The target is peptide deformylase from Neisseria meningitidis serogroup A / serotype 4A.

Target sequence: MALLNILQYPDERLHTVAKPVEQVDERIRKLIADMFETMYESRGIGLAATQVDVHERVVVMDLTEDRSEPRVFINPVIVEKDGETTYEEGCLSVPGIYDTVTRAERVKVEALNEKGEKFTLEADGLLAICVQHELDHLMGIVFVERLSQLKQGRIKTKLKKRQKHTI

Starting minibinder sequence: SERREREAEIGRKVFHQLRYLVFKLPARVREELRREVREIARRHMRRGGSEEDILREAREVARRVARAARAAEEARRRQ

The predicted pose of the binder on its target:
Amino acid sequence: MALLNILQYPDERLHTVAKPVEQVDERIRKLIADMFETMYESRGIGLAATQVDVHERVVVMDLTEDRSEPRVFINPVIVEKDGETTYEEGCLSVPGIYDTVTRAERVKVEALNEKGEKFTLEADGLLAICVQHELDHLMGIVFVERLSQLKQGRIKTKLKKRQKHTI
Amino acid sequence: SERREREAEIGRKVFHQLRYLVFKLPARVREELRREVREIARRHMRRGGSEEDILREAREVARRVARAARAAEEARRRQ
């Protein structure tokens, strides 16, 4: 099983808007399997296909320590948002950068599962935050872009220095 | 200093990897744990330890803190 390459901010391919999946077939299920393996190997709790240079609306998540609750969202749409919360987010595409983002506290999401069946999820807590984070990726938005321009500038400077001082 | 910034960065990285354990903790407890993980990172880095060593110790501490917080909440509900 090959691990997928995770694009690194500020790669422009992270800003590509994903297109809908037309048919949930074996190609898509293989992509999902590869995305889970990639996410788990990197110790992530969510991964969007945009982050692995696949520009279709596919998201995988697992918020458990023991990897026992895999979640798949195909063609997801947030249909309701409620409340407001802040959380210090990180991203596999922006390693070493963590900062506070404002999200809706609760969301209602409609999507397809890996069998192509429609479902609705009402999410709160970390799940709601993760859903909004991953769905941003499908729209070409990385979490650092929701921060102030001052913070974005400091992050870009920090990332340039890291390229020169790799651990 | 750069050393202290790097220690803080590694501590935040490790703490982030434990988010599934610590998300539901009371904010005060979570912030105390964040500081403790930063100190764990500092100690290991000064001795040449790896991020995996830091994560292992931090996970053990986080599990103990989460268990204690759950037990305290249960005791309060029985009063």

All structures here are computed rather than measured, as is every judgment of whether a substitution strengthens, weakens or preserves binding.

## Candidate 1

Variant R12→K/L21→F/F23→E shows a predicted loss in affinity relative to the starting design, the initial template. In that design, binder R12 lies against target Y98, L21 grazes target E65, and F23 rests among target Y87, G125, L126 and I129, whereas the variant cannot be placed reliably. A carboxylate in the largely hydrophobic site of F23 is a plausible cause, although the substitutions are not tested separately.

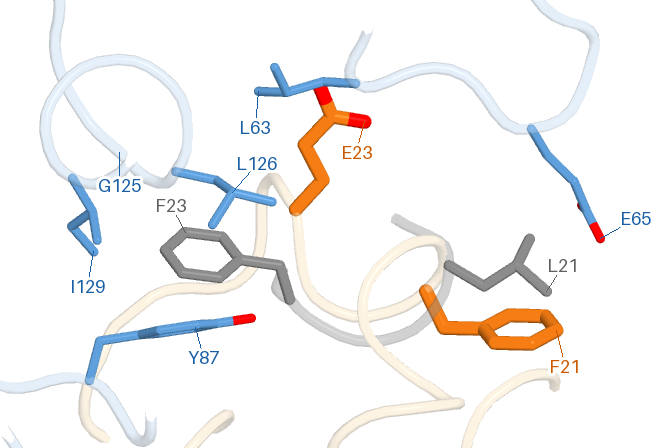
F23→E and L21→F near target E65, Y87, L126 and I129, with old side chains gray, new ones orange and target residues blue. In every panel, a dashed line is a polar contact in that particular model; a bond that most other predictions lack is treated as absent in the text.

## Candidate 2

Variant L55→F behaves in the model as a greatly improved binder and becomes the template. Both side chains at this position in the binder's third helix pack against R43, on a target loop. A flat aromatic ring probably suits the arginine better, offering a broader surface and a possible cation–π interaction. The gain comes even though binder K13 loosens its contact with target Y98.

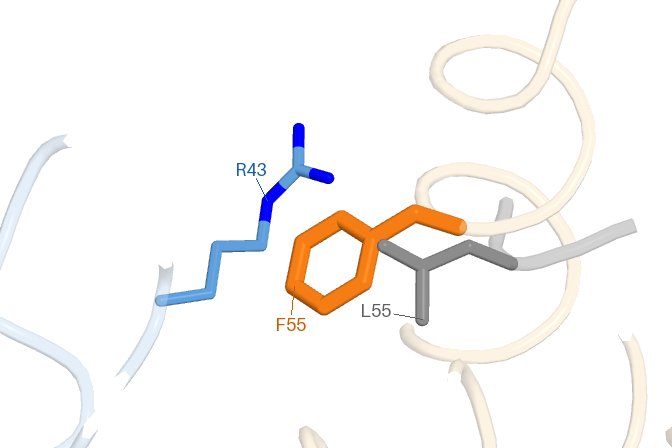
L55→F beside target R43.

## Candidate 3

As for Q17→E/R59→F, the binder is predicted to bind worse, and the template stands. Binder E17 keeps the glutamine's packing on target R43 and adds a salt bridge, while F59 lies against target E65, which R59 only brushed. However, binder R63 loses its salt bridge to E65. Replacing that pairing with a nonpolar neighbor for the carboxylate may cost more than the new bridge returns.

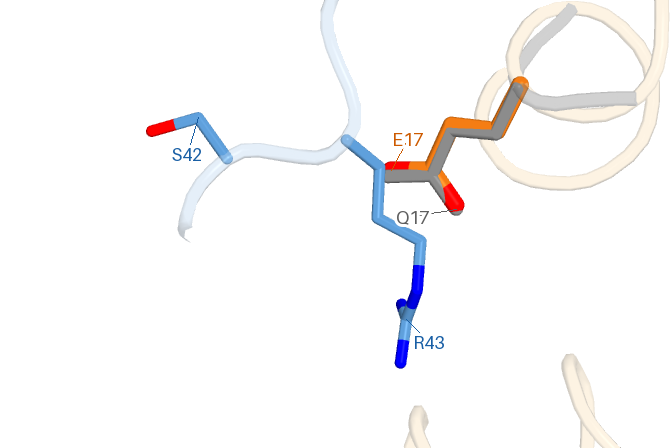
Q17→E beside target S42 and R43.

## Candidate 4

F55→S, when placed in the template, shifts predicted binding very unfavorably. The model no longer settles on a bound arrangement. Serine is presumably too small to cover target R43 as the ring does, and because this substitution stands alone, the loss can be assigned to binder position 55.

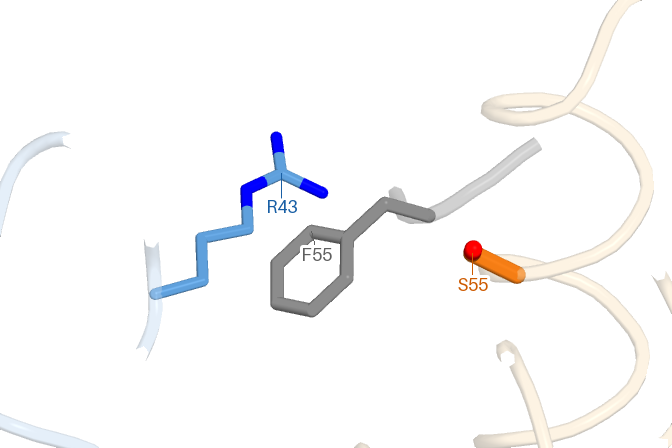
F55→S beside target R43.

## Candidate 5

The R19→K/F23→M/R63→Y variant is expected to bind much less tightly than the template, and yields no dependable complex. Originally, binder R19 packs against target I45, F23 occupies the patch around target L126, and R63 pairs with target E65. Lysine keeps the charge and methionine the hydrophobicity, but neither keeps the shape, and tyrosine cannot form a salt bridge. Any of these differences could contribute.

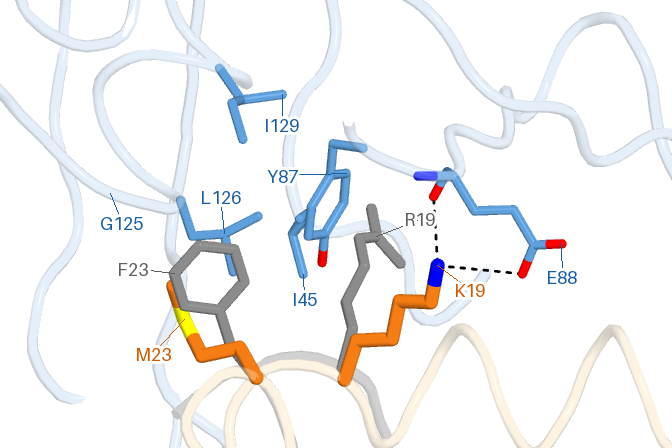
F23→M and R19→K near target I45, Y87, L126 and I129.

## Candidate 6

Variant R19→N/E52→S/F55→K shows a large computed loss in affinity, with no credible placement on the target. The substitutions shorten the side chain that reaches target I45, remove the acid that bridges to target R43, and put a positive charge where the ring met that arginine. The surface facing R43 thus probably turns from complementary to repulsive.

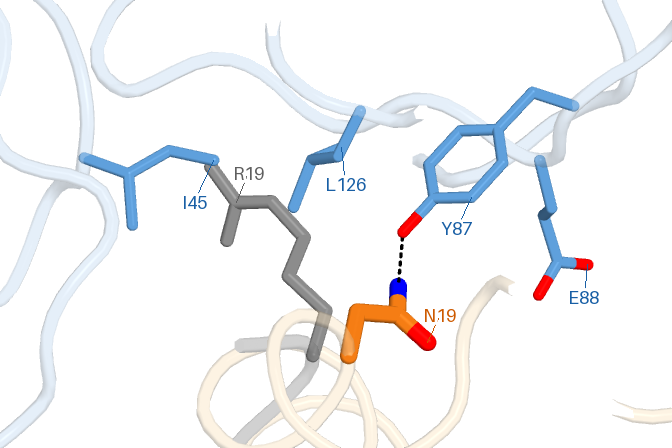
R19→N near target I45, Y87, E88 and L126.

## Candidate 7

Variant R12→K/R63→M behaves computationally as a severely compromised binder. Binder K12 retains the packing on target Y98 and, unlike R12, is not close to the like charge of target K158. M63, however, makes only glancing contact with target E65, where arginine formed a salt bridge. That missing bridge is the likelier explanation and echoes candidate 3, although neither candidate isolates it.

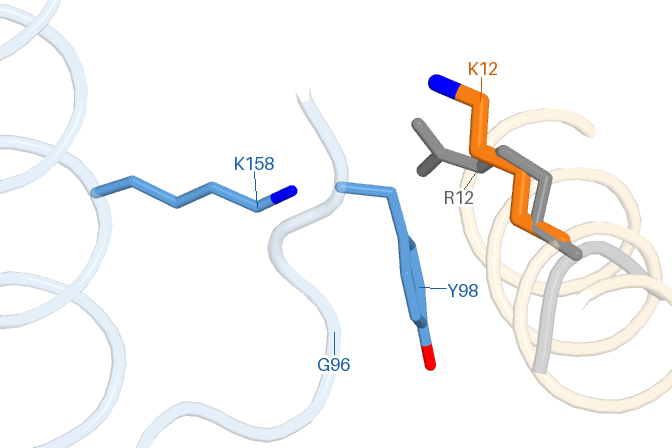
R12→K near target G96, Y98 and K158.

## Candidate 8

With R19→W/L21→Y, the binder ends up binding far worse in the prediction. Bulky aromatics replace the flexible arginine against target I45 and a leucine at the fringe of target E65. They may crowd the binder's first helix away from the target, but without a trustworthy model of the complex this remains conjecture.

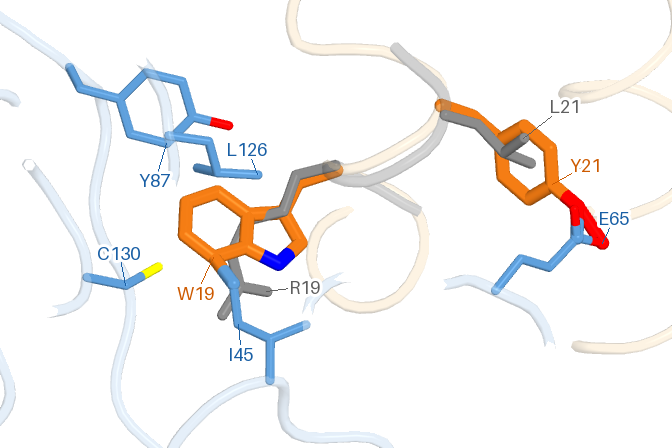
R19→W and L21→Y near target I45, E65, Y87 and L126.

## Candidate 9

Placing K13→R/H16→F/F55→L in the template moves computed binding sharply in the unfavorable direction, and leaves the docking uncertain. In the template, binder K13 only skims target Y98, whereas H16 sits against target G90 and Y98. Restoring L55 gives up the gain of candidate 2. Since the starting design docks with that leucine, the other substitutions probably add harm, perhaps because phenylalanine lacks the polarity and compactness of histidine.

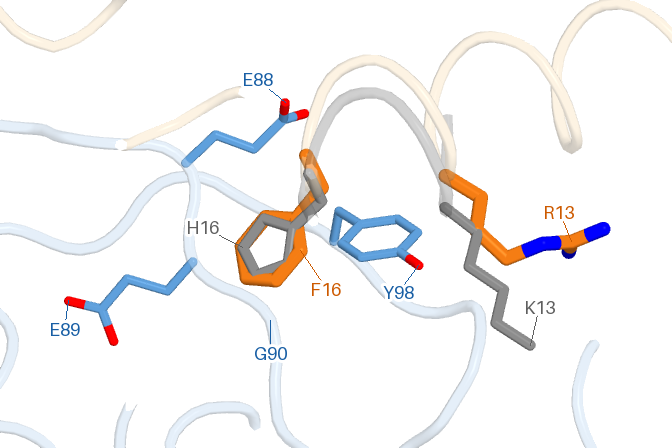
H16→F and K13→R near target E88, E89, G90 and Y98.

## Candidate 10

The E9→W/F55→Y variant is predicted to bind less tightly than the template. Binder W9 packs against target G96 and R162, which E9 touched only lightly, and Y55 still lies on target R43. These contacts do not explain the loss. Removing an acid near R162 or adding a hydroxyl to the ring could each carry a cost.

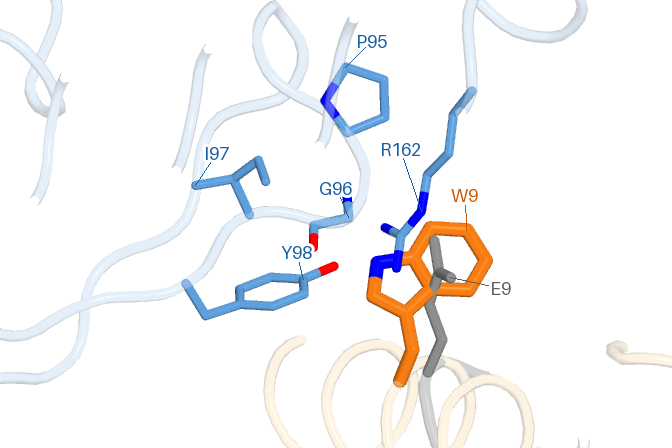
E9→W near target P95, G96, I97, Y98 and R162.

## Candidate 11

Variant R19→L/L21→S/F55→Y suffers a large predicted loss in affinity and has no well-defined binding mode. Leucine might seem a natural partner for target I45, but it lacks the reach and charge of binder R19, while serine shrinks the residue bordering target E65. Because Y55 still allows docking in candidate 10, suspicion falls mainly on binder positions 19 and 21.

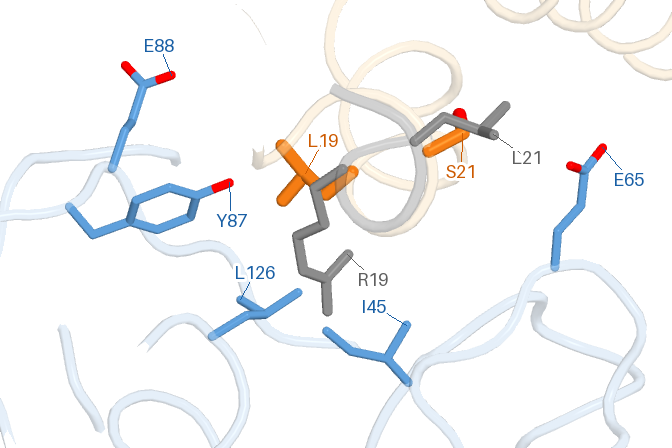
R19→L and L21→S near target I45, E65, Y87 and L126.

## Candidate 12

Variant R12→Q/R59→Q is modelled as an improved binder and becomes the template. Binder Q12 preserves the packing on target Y98, hydrogen bonds to target E88 and removes the positive charge near target K158. Q59 turns a marginal contact with target E65 into a hydrogen bond. Neutral amides plausibly suit these sites because they can engage acids without repelling nearby basic residues, although their separate contributions are unknown.

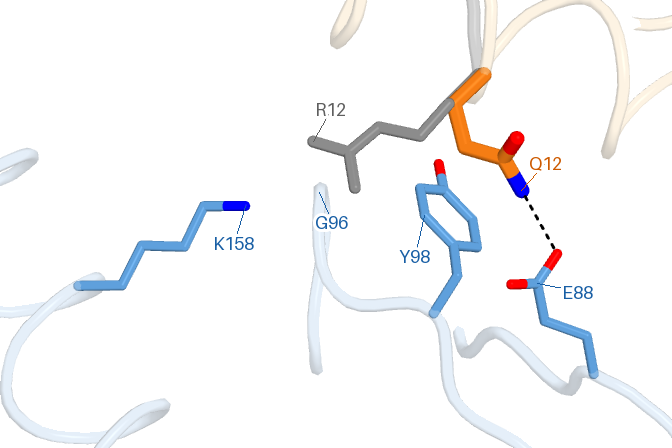
R12→Q near target E88, G96, Y98 and K158.

## Candidate 13

As for V22→T/R35→A/E52→D, the binder is expected to bind better, and all of these substitutions enter the template. Binder positions 22 and 35 make no persistent contact with the target before or after, and D52 keeps the salt bridge that E52 made to target R43. The contacts therefore leave the gain unexplained. The shorter acid may hold the arginine more favorably, or the other substitutions may act through the binder's fold.

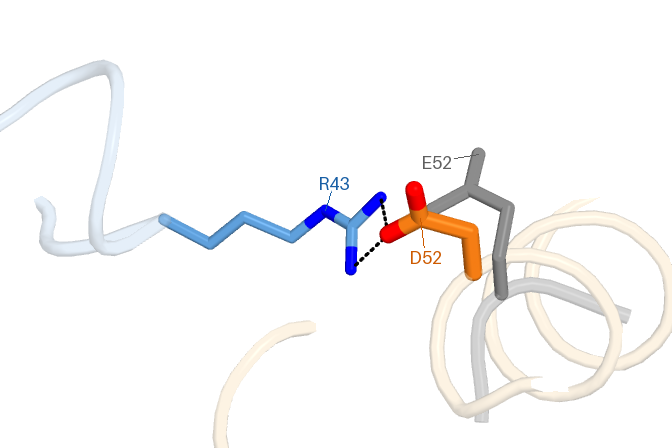
E52→D beside target R43.

## Candidate 14

Q12→M/R19→Y/F55→W, introduced into the template, shifts predicted binding strongly for the worse. Binder M12 still packs on target Y98, and Y19 extends the contact with target I45 to L63 and L126. Yet W55 only grazes target R43 and E65, and binder H16 trades its packing on target E89 and G90 for packing and a hydrogen bond with E88. The added hydrophobic contact apparently cannot offset weaker coverage of R43 and the rearrangement around H16.

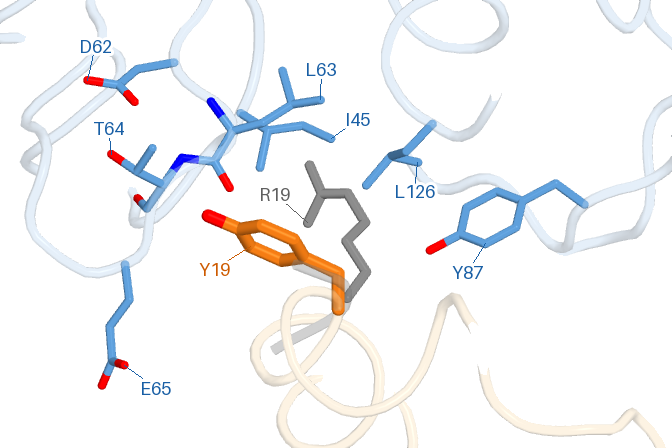
R19→Y near target I45, L63, Y87 and L126.

## Candidate 15

The R34→K variant is computed to bind about as tightly as the template, which is retained. Lysine in the binder's second helix preserves the salt bridge to target E88, and binder E9 gains one to target R162 without a clear benefit. Position 34 seems to accept either basic side chain.

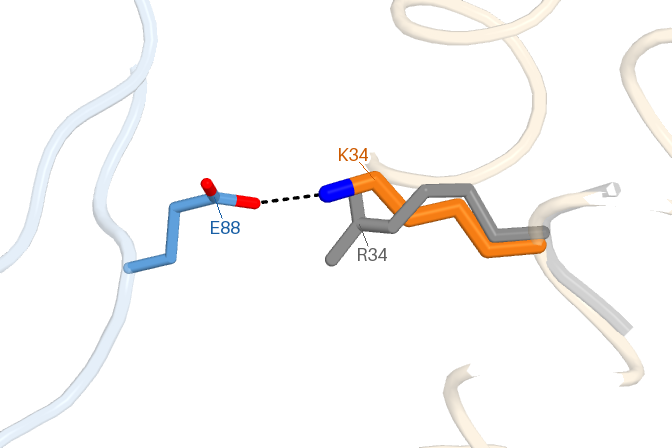
R34→K beside target E88.

## The resulting design

The best design overall is candidate 13, which carries R12→Q/V22→T/R35→A/E52→D/L55→F/R59→Q. Its interface is modelled with confidence, and it is predicted to bind far better than the starting design.

Final sequence: SERREREAEIGQKVFHQLRYLTFKLPARVREELRAEVREIARRHMRRGGSEDDIFREAQEVARRVARAARAAEEARRRQ

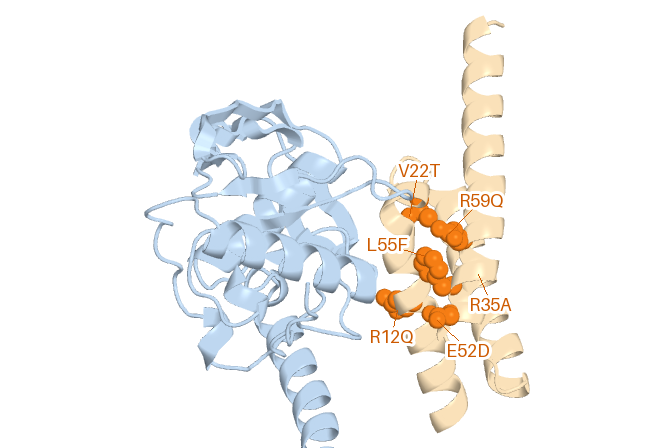
The whole final complex, with the target pale blue, the binder pale orange and side chains that differ from the start as orange spheres.

## What the target asks of a binder

The predictions most clearly favor phenylalanine at binder position 55, against target R43. It outperforms leucine and serine in single substitutions, while lysine, tyrosine and tryptophan appear only in losing combinations. An acid at 52, aspartate in the best design, and the packing of Q17 complete the surroundings of R43.

Target E65 appears to prefer polar partners, with a hydrogen bond from binder Q59 and a salt bridge from R63 alongside the packing of Y20. Target E88 pairs with either arginine or lysine at binder position 34.

Along the binder's first helix, the predictions favor a neutral amide at 12 against target Y98, histidine at 16 against target E89, G90 and Y98, arginine at 19 against target I45, and phenylalanine at 23 against target Y87, G125, L126 and I129. This evidence is less direct, because these positions change only in combinations.

The models argue against a small or basic residue facing R43, a charge in place of F23, loss of the bridge from R63, and replacement of R19. Larger aromatics at binder positions 9, 19 and 59 add contacts, yet each occurs only in candidates predicted to bind worse, so extra contact alone is a poor guide.